Q: A tryptophan sits right after a proline in a loop of our target, a DUF427 domain-containing protein from Dikarya. A nanobody is modelled against that loop and the strands nearby.

The target sequence is: MSCATAKIGKTVLAKTDQWECVEGNVYFPRSSLQDSTGAFSLVKCDASTHCPWKGKASYYDIVIAETETVISEAAWYYEEPYKAAQNIKDYIAFYKNKVDVVVVVE

The starting nanobody is: QVQLQESGGGLVQAGGSLRLSCAASGTSISSYSAGWYRQAPGKERELVAGISTDSEAQYADSVKSRFTISRDNAKNTVYLQMNSLKPEDTAVYYCAASRVGPRYLVYWGQGTQVTVSS

The predicted pose of the binder on its target:
């Protein structure tokens, strides 16, 4: 069975069988976030970046509740992507050097 | 040292065509989304066209069907073919390349002037 998972250590941030893969990054629907458990929070920060194909990205820090660890600017999303990237509107992606993102196909 | 070098700008009559080139050095452009932006006097810089790492294109509504963005990764170059040019296309055109992983990187060219006379 196919599954995409994002985690930091033992803390699962997102898990889904429905994701988008765009330019080598995994984009998780917001419904897949495991944030109701209180184990972590996503805190919007002032950082932004721009892609000429996708548009402007907004960023989150990730706060791990148990350790109070802050992983700065670890996740991004596109609030108003350009037409070609509408399939990832509001989906969340994670930097792979900060978050363990694993996709299993089959 | 990563550099983007634009060329191909100039003066052209309305209805004419120009082809802009953006040659990258110091990195392989193949791992970047690339694009063209323009800035007319007294206006903010605006997106003209973007192209994904998989060569999927995106255009501003004002240039759709007239402009074509493409990339040639073997030549480390991104192109903008501009047809049916209008005076309102007059601007400095900038090439940009960006990618997100493992961290955000962005590079800009110095700009090339395009002037469309009526």

How does it sit?

A: Each effect on binding described here comes from predicted structures, not from laboratory measurement. Numbering is sequential along each chain, with no antibody scheme.

The nanobody's CDR2 residues S52 and E56 lie against that tryptophan, the target's W53, while framework Y37 and L47 cover the target's P52. Binder S33 and T53 hydrogen-bond to target E23. In CDR3, V100 meets target W76 and Y95, and Y104 rests on target T49 while bonding to the H50 backbone. This design begins as the current lead.

Q: What happens with G50K and E56D, both in CDR2?

A: Predicted binding is sharply reduced, and the variant has no reliable placement. G50 only grazes target P52 and W53, but a lysine may not fit there. Aspartate also shortens the side chain lying against W53. Either substitution could be responsible.

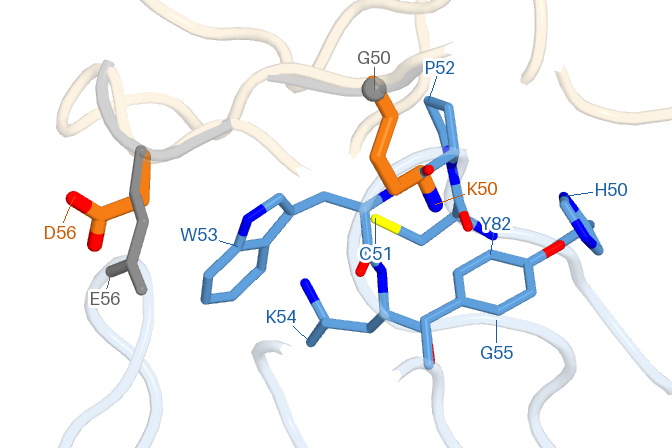
G50K and E56D laid onto the earlier pose near target P52 and W53, with old side chains gray, new ones orange and target residues blue. In every panel, a dashed line is a polar contact in that particular model; some don't hold up in repeat predictions, and the text doesn't count them.

Q: And A34P in CDR1 with Y104G in CDR3?

A: The pair reduces predicted binding, leaving the pose uncertain. Glycine removes the ring that meets target T49 and bonds to H50. A34 hardly reaches target P52, but proline lacks a backbone NH and could disturb the nanobody's own strand.

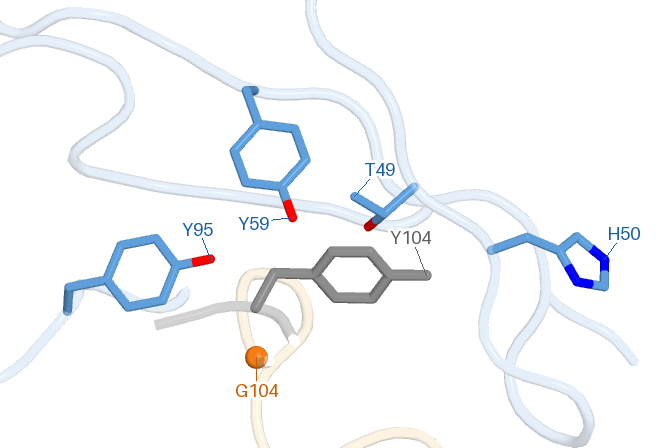
Y104G beside target T49, H50, Y59 and Y95.

Q: What about S52Y in CDR2 and S98W in CDR3?

A: Predicted binding is greatly reduced, with no dependable pose. S52 lies against target W53, and S98 skims target H50, C51 and P52. Two large rings replacing serines plausibly crowd this loop.

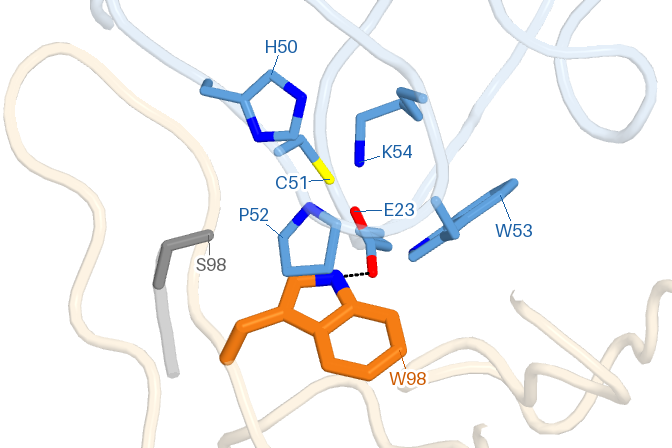
S98W near target H50, C51, P52 and W53.

Q: How do E56M and Y104L fare?

A: They reduce predicted binding. M56 still touches target W53, but the backbone hydrogen bond goes. L104 keeps target T49 and exchanges the bond to H50 for a backbone bond to Y95. Binder Q58 gains target A84, while S33 loses P52. The new contacts apparently fail to repay the lost ones.

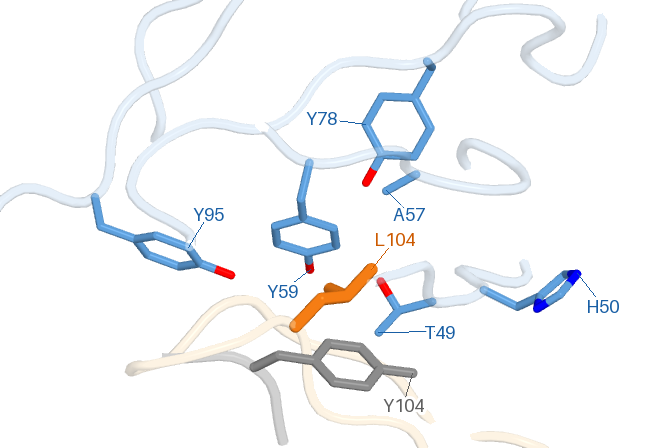
Y104L among target T49, H50, Y59 and Y95.

Q: Suppose CDR1 takes G35Y, alongside E56V and Y104H?

A: Predicted binding is heavily reduced, and no trustworthy pose emerges. G35 sits at the edge of target P52, where tyrosine may lack room. The other substitutions alter residues that hold target W53, T49 and H50, so the cause cannot be singled out.

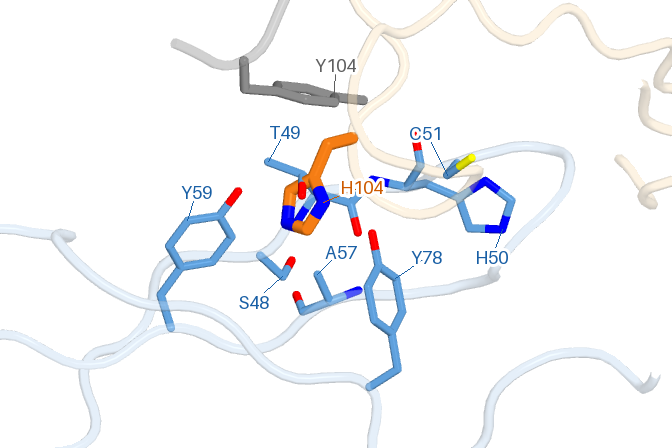
Y104H laid onto the earlier pose near target T49, H50 and Y59.

Q: What do G101Y and Y104K do in CDR3?

A: They improve predicted binding, and this variant becomes the current lead. G101 has no consistent contact, whereas Y101 lies against target Y95 and K96. K104 gives up the bond to target H50, but runs along T49 and Y59 and forms a salt bridge with E73. Lysine seems suited here, with a greasy stem for the tyrosine and a positive tip for the glutamate, though Y101 may share the credit.

Elsewhere, binder T53 adds a bond to target E23 and S98 settles against C51, while Y37 loses H50.

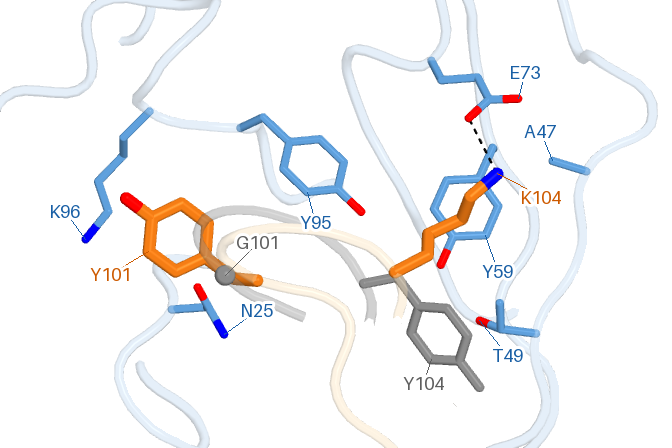
G101Y and Y104K with target T49, Y59, E73, Y95 and K96.

Q: Building on that, what about A34M in CDR1 and R103P in CDR3?

A: Predicted binding is strongly reduced. M34 scarcely touches target P52, just like alanine, and P103 loses arginine's faint contact with target Y95. Binder Q58 also loses its bond to the target's P52 backbone, and V106 leaves T49. These indirect losses suggest a shifted fit, without showing which substitution causes it.

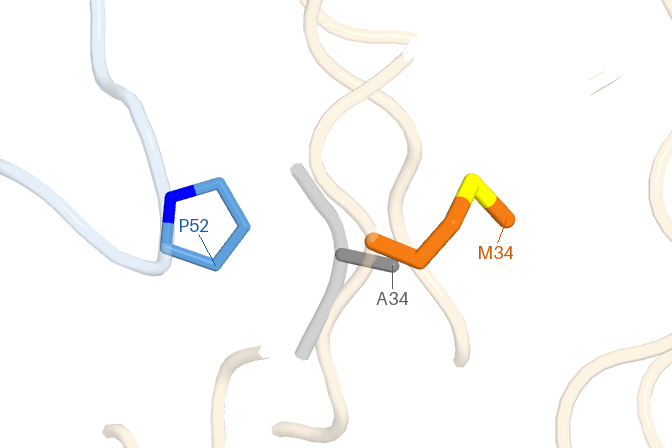
A34M beside target P52.

Q: And S52R with S98G?

A: Here predicted binding is reduced. R52 reaches target E23 as well as W53, but forms no salt bridge. G98 loses serine's contact with target C51 and its bond to the H50 backbone. Binder L47 also slips off target P52, and E56 loses its bond to W53. Arginine's extra reach may come at its neighbours' expense.

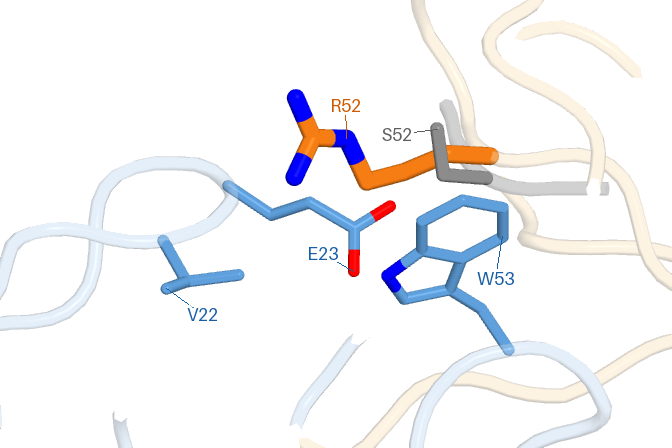
S52R near target V22, E23 and W53.

Q: What comes of S33D in CDR1 with Y101F and R103P in CDR3?

A: Predicted binding is improved, making this the current lead. D33 trades serine's bond to target E23 for a salt bridge with K54 and contacts with C51 and W53. It also puts a negative charge near E23, which binder T53 no longer holds.

F101 moves from target Y95 to G24 and N25, keeping K96. P103 now lies against target W76 and bonds through its backbone to Y95, while binder V100 meets E23 and N25. Since R103P also appears in a poorer variant, its effect probably depends on the accompanying substitutions.

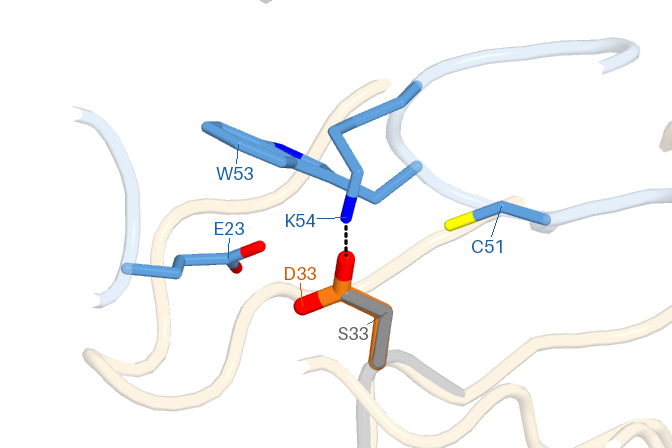
S33D among target E23, C51, W53 and K54.

Q: How does CDR3 respond to S98V and V100L?

A: Predicted binding is reduced by a wide margin. V98 keeps target C51 and adds P52, but L100 leaves E23 and N25 for T49, W76 and Y95. Binder F101 loses target G24, and P103 loses W76. The larger side chains seem to rearrange CDR3, with leucine taking proline's place against the tryptophan.

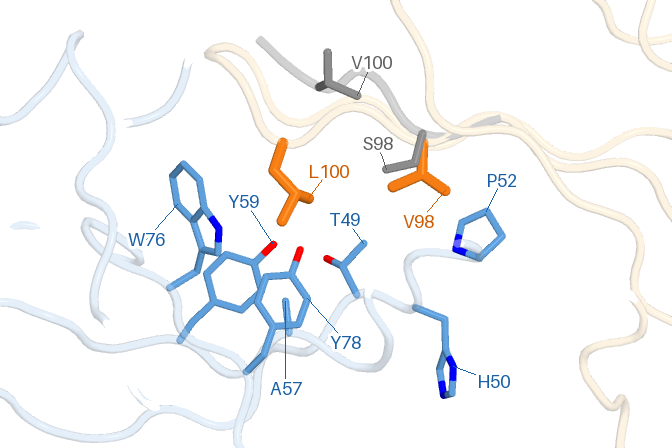
S98V and V100L, with the old binder laid onto the new pose, near target T49, P52 and W76.

Q: What about A34I with S98N?

A: Again, predicted binding is greatly reduced. I34 remains marginal to target P52, and N98 swaps the C51 contact for a bond to the target's H50 backbone. Binder F101 loses G24, N25 and K96, its whole footing on the target. T53 regains its bonds to target E23, but that apparently cannot compensate.

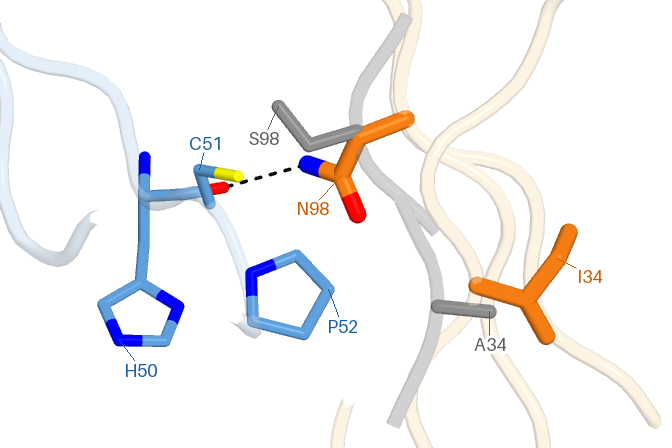
A34I and S98N near target H50, C51 and P52.

Q: And Q58L in CDR2 with P102N in CDR3?

A: This pair improves predicted binding and becomes the current lead. L58 gives up glutamine's bonds to the backbone of target W53, K83 and A84, but stays against W53 and Y82, aromatic surfaces that should suit leucine. N102 keeps proline's contact with target Y95 and adds a hydrogen bond to it.

Binder T53 recovers its bonds to target E23 and P103 bonds to T49, while F101 loses K96. Neither substitution is tested alone, so the gain belongs to the pair.

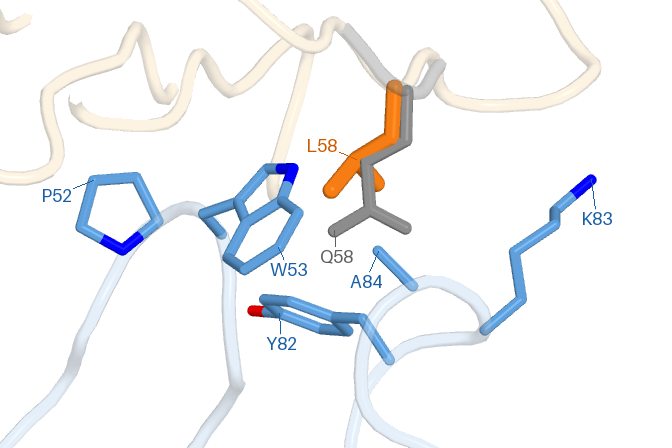
Q58L beside target W53, Y82, K83 and A84.

Q: What do I51F in CDR2 and N102V do?

A: Predicted binding is sharply reduced, with no credible pose. Valine cannot make asparagine's side-chain hydrogen bond to target Y95. I51 only brushes target W53, so phenylalanine may act by disturbing the nanobody's own packing.

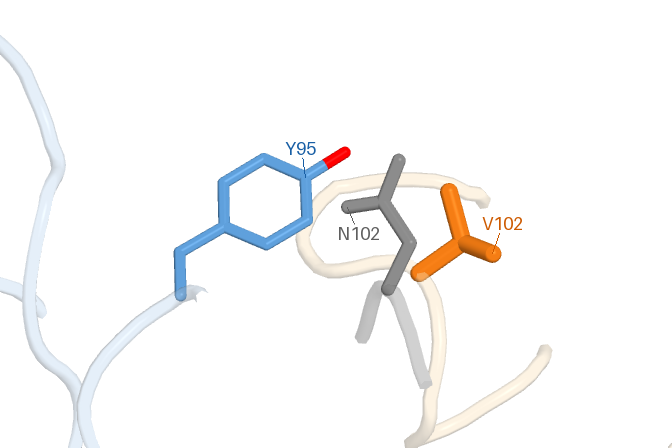
N102V beside target Y95.

Q: How about F101Y with N102W?

A: They strongly reduce predicted binding, and the placement becomes unreliable. Tyrosine adds a hydroxyl to the ring facing target G24 and N25, while tryptophan replaces a compact partner of target Y95. An earlier lead carries Y101, so the bulky W102 is the likelier cause, though that is an inference.

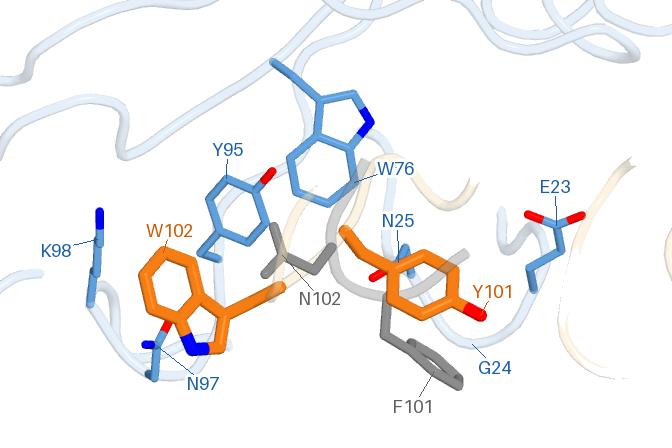
F101Y and N102W near target G24, N25, W76 and Y95.

Q: What if E56M is paired with P103R?

A: Predicted binding is much reduced, and no pose can be trusted. In the current lead, P103 nestles against target Y59, W76 and Y95, with backbone bonds to T49 and Y59. Arginine, tolerated in earlier leads, may not fit this arrangement. Methionine also changes a partner of target W53.

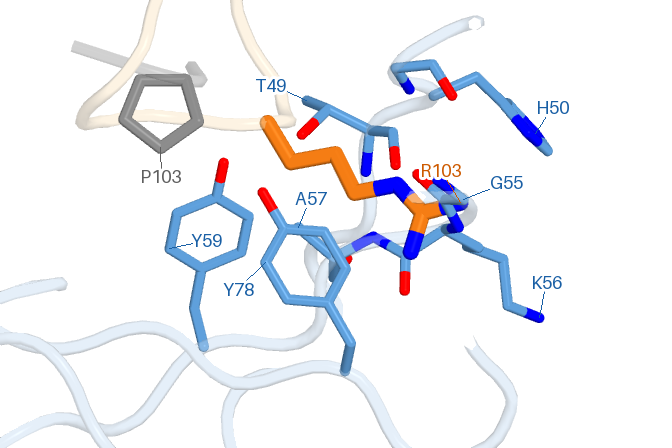
P103R laid onto the earlier pose near target T49, Y59 and Y78.

Q: And A34P with I51V?

A: The result is a large reduction in predicted binding, without a settled pose. The original residues hardly touch target P52 and W53, so direct contacts do not explain it. A disturbance of the strands supporting CDR1 and CDR2 is possible.

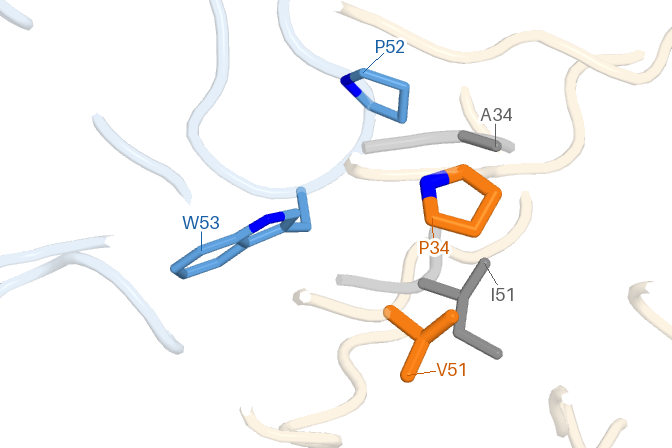
A34P and I51V near target P52 and W53.

Q: What happens with G35A and P103N?

A: Predicted binding is steeply reduced, and the pose is again doubtful. Asparagine replaces a rigid, nonpolar ring among the target's aromatic residues with a flexible, polar group. Even alanine's methyl might also crowd the space beside target P52.

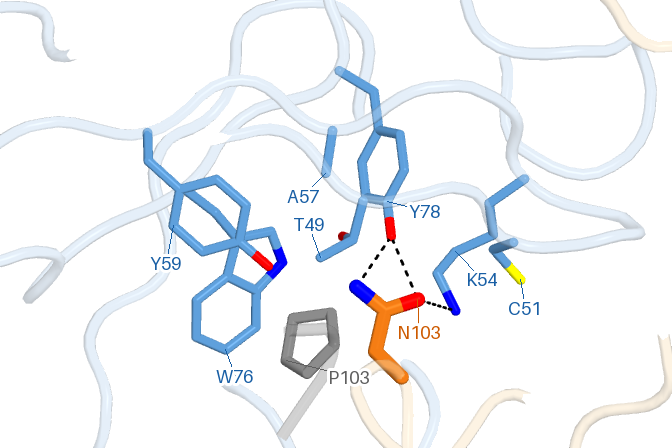
P103N among target T49, Y59, W76 and Y78.

Q: Which design comes out best overall?

A: The one carrying S33D, Q58L, G101F, P102N, R103P and Y104K. Its predicted binding is greatly improved over the start, and its interface is modelled with confidence.

Its sequence is: QVQLQESGGGLVQAGGSLRLSCAASGTSISSYDAGWYRQAPGKERELVAGISTDSEALYADSVKSRFTISRDNAKNTVYLQMNSLKPEDTAVYYCAASRVFNPKLVYWGQGTQVTVSS

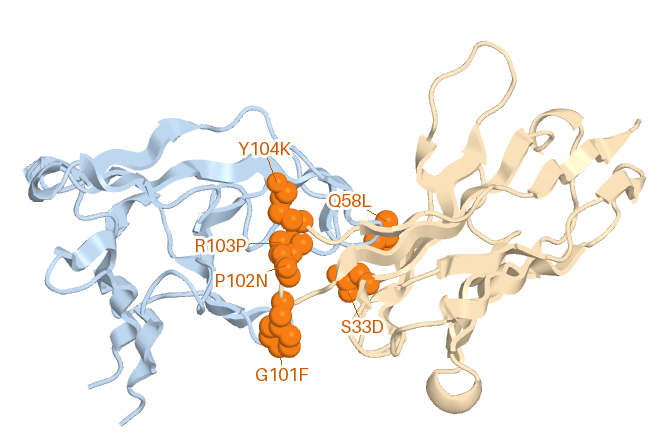
The whole final complex, with the target pale blue, the binder pale orange and side chains that differ from the start as orange spheres.

Q: So what does this target want from a binder?

A: The predictions favor a close, largely nonpolar fit around the target's P52, W53 and Y82, supplied by binder Y37, L47, S52 and L58, with E56 bonding to W53. They also favor an acid at binder position 33 for target K54, a lysine at 104 for target E73, and T53 as a hydrogen-bond partner for target E23.

In CDR3, the favored pattern is a small S98 by target C51, V100 and an aromatic F101 along target E23 to N25, and a compact, polar N102 at target Y95. A rigid P103 fits among the target's Y59, W76 and Y95.

The predictions argue against adding bulk at binder positions 35, 50 and 52, and against replacing A34, I51, E56 or S98, even though some of these hardly touch the target. Every variant changing one of them has reduced predicted binding. Those substitutions always come with others, so they are cautions about combinations more than rules for single residues.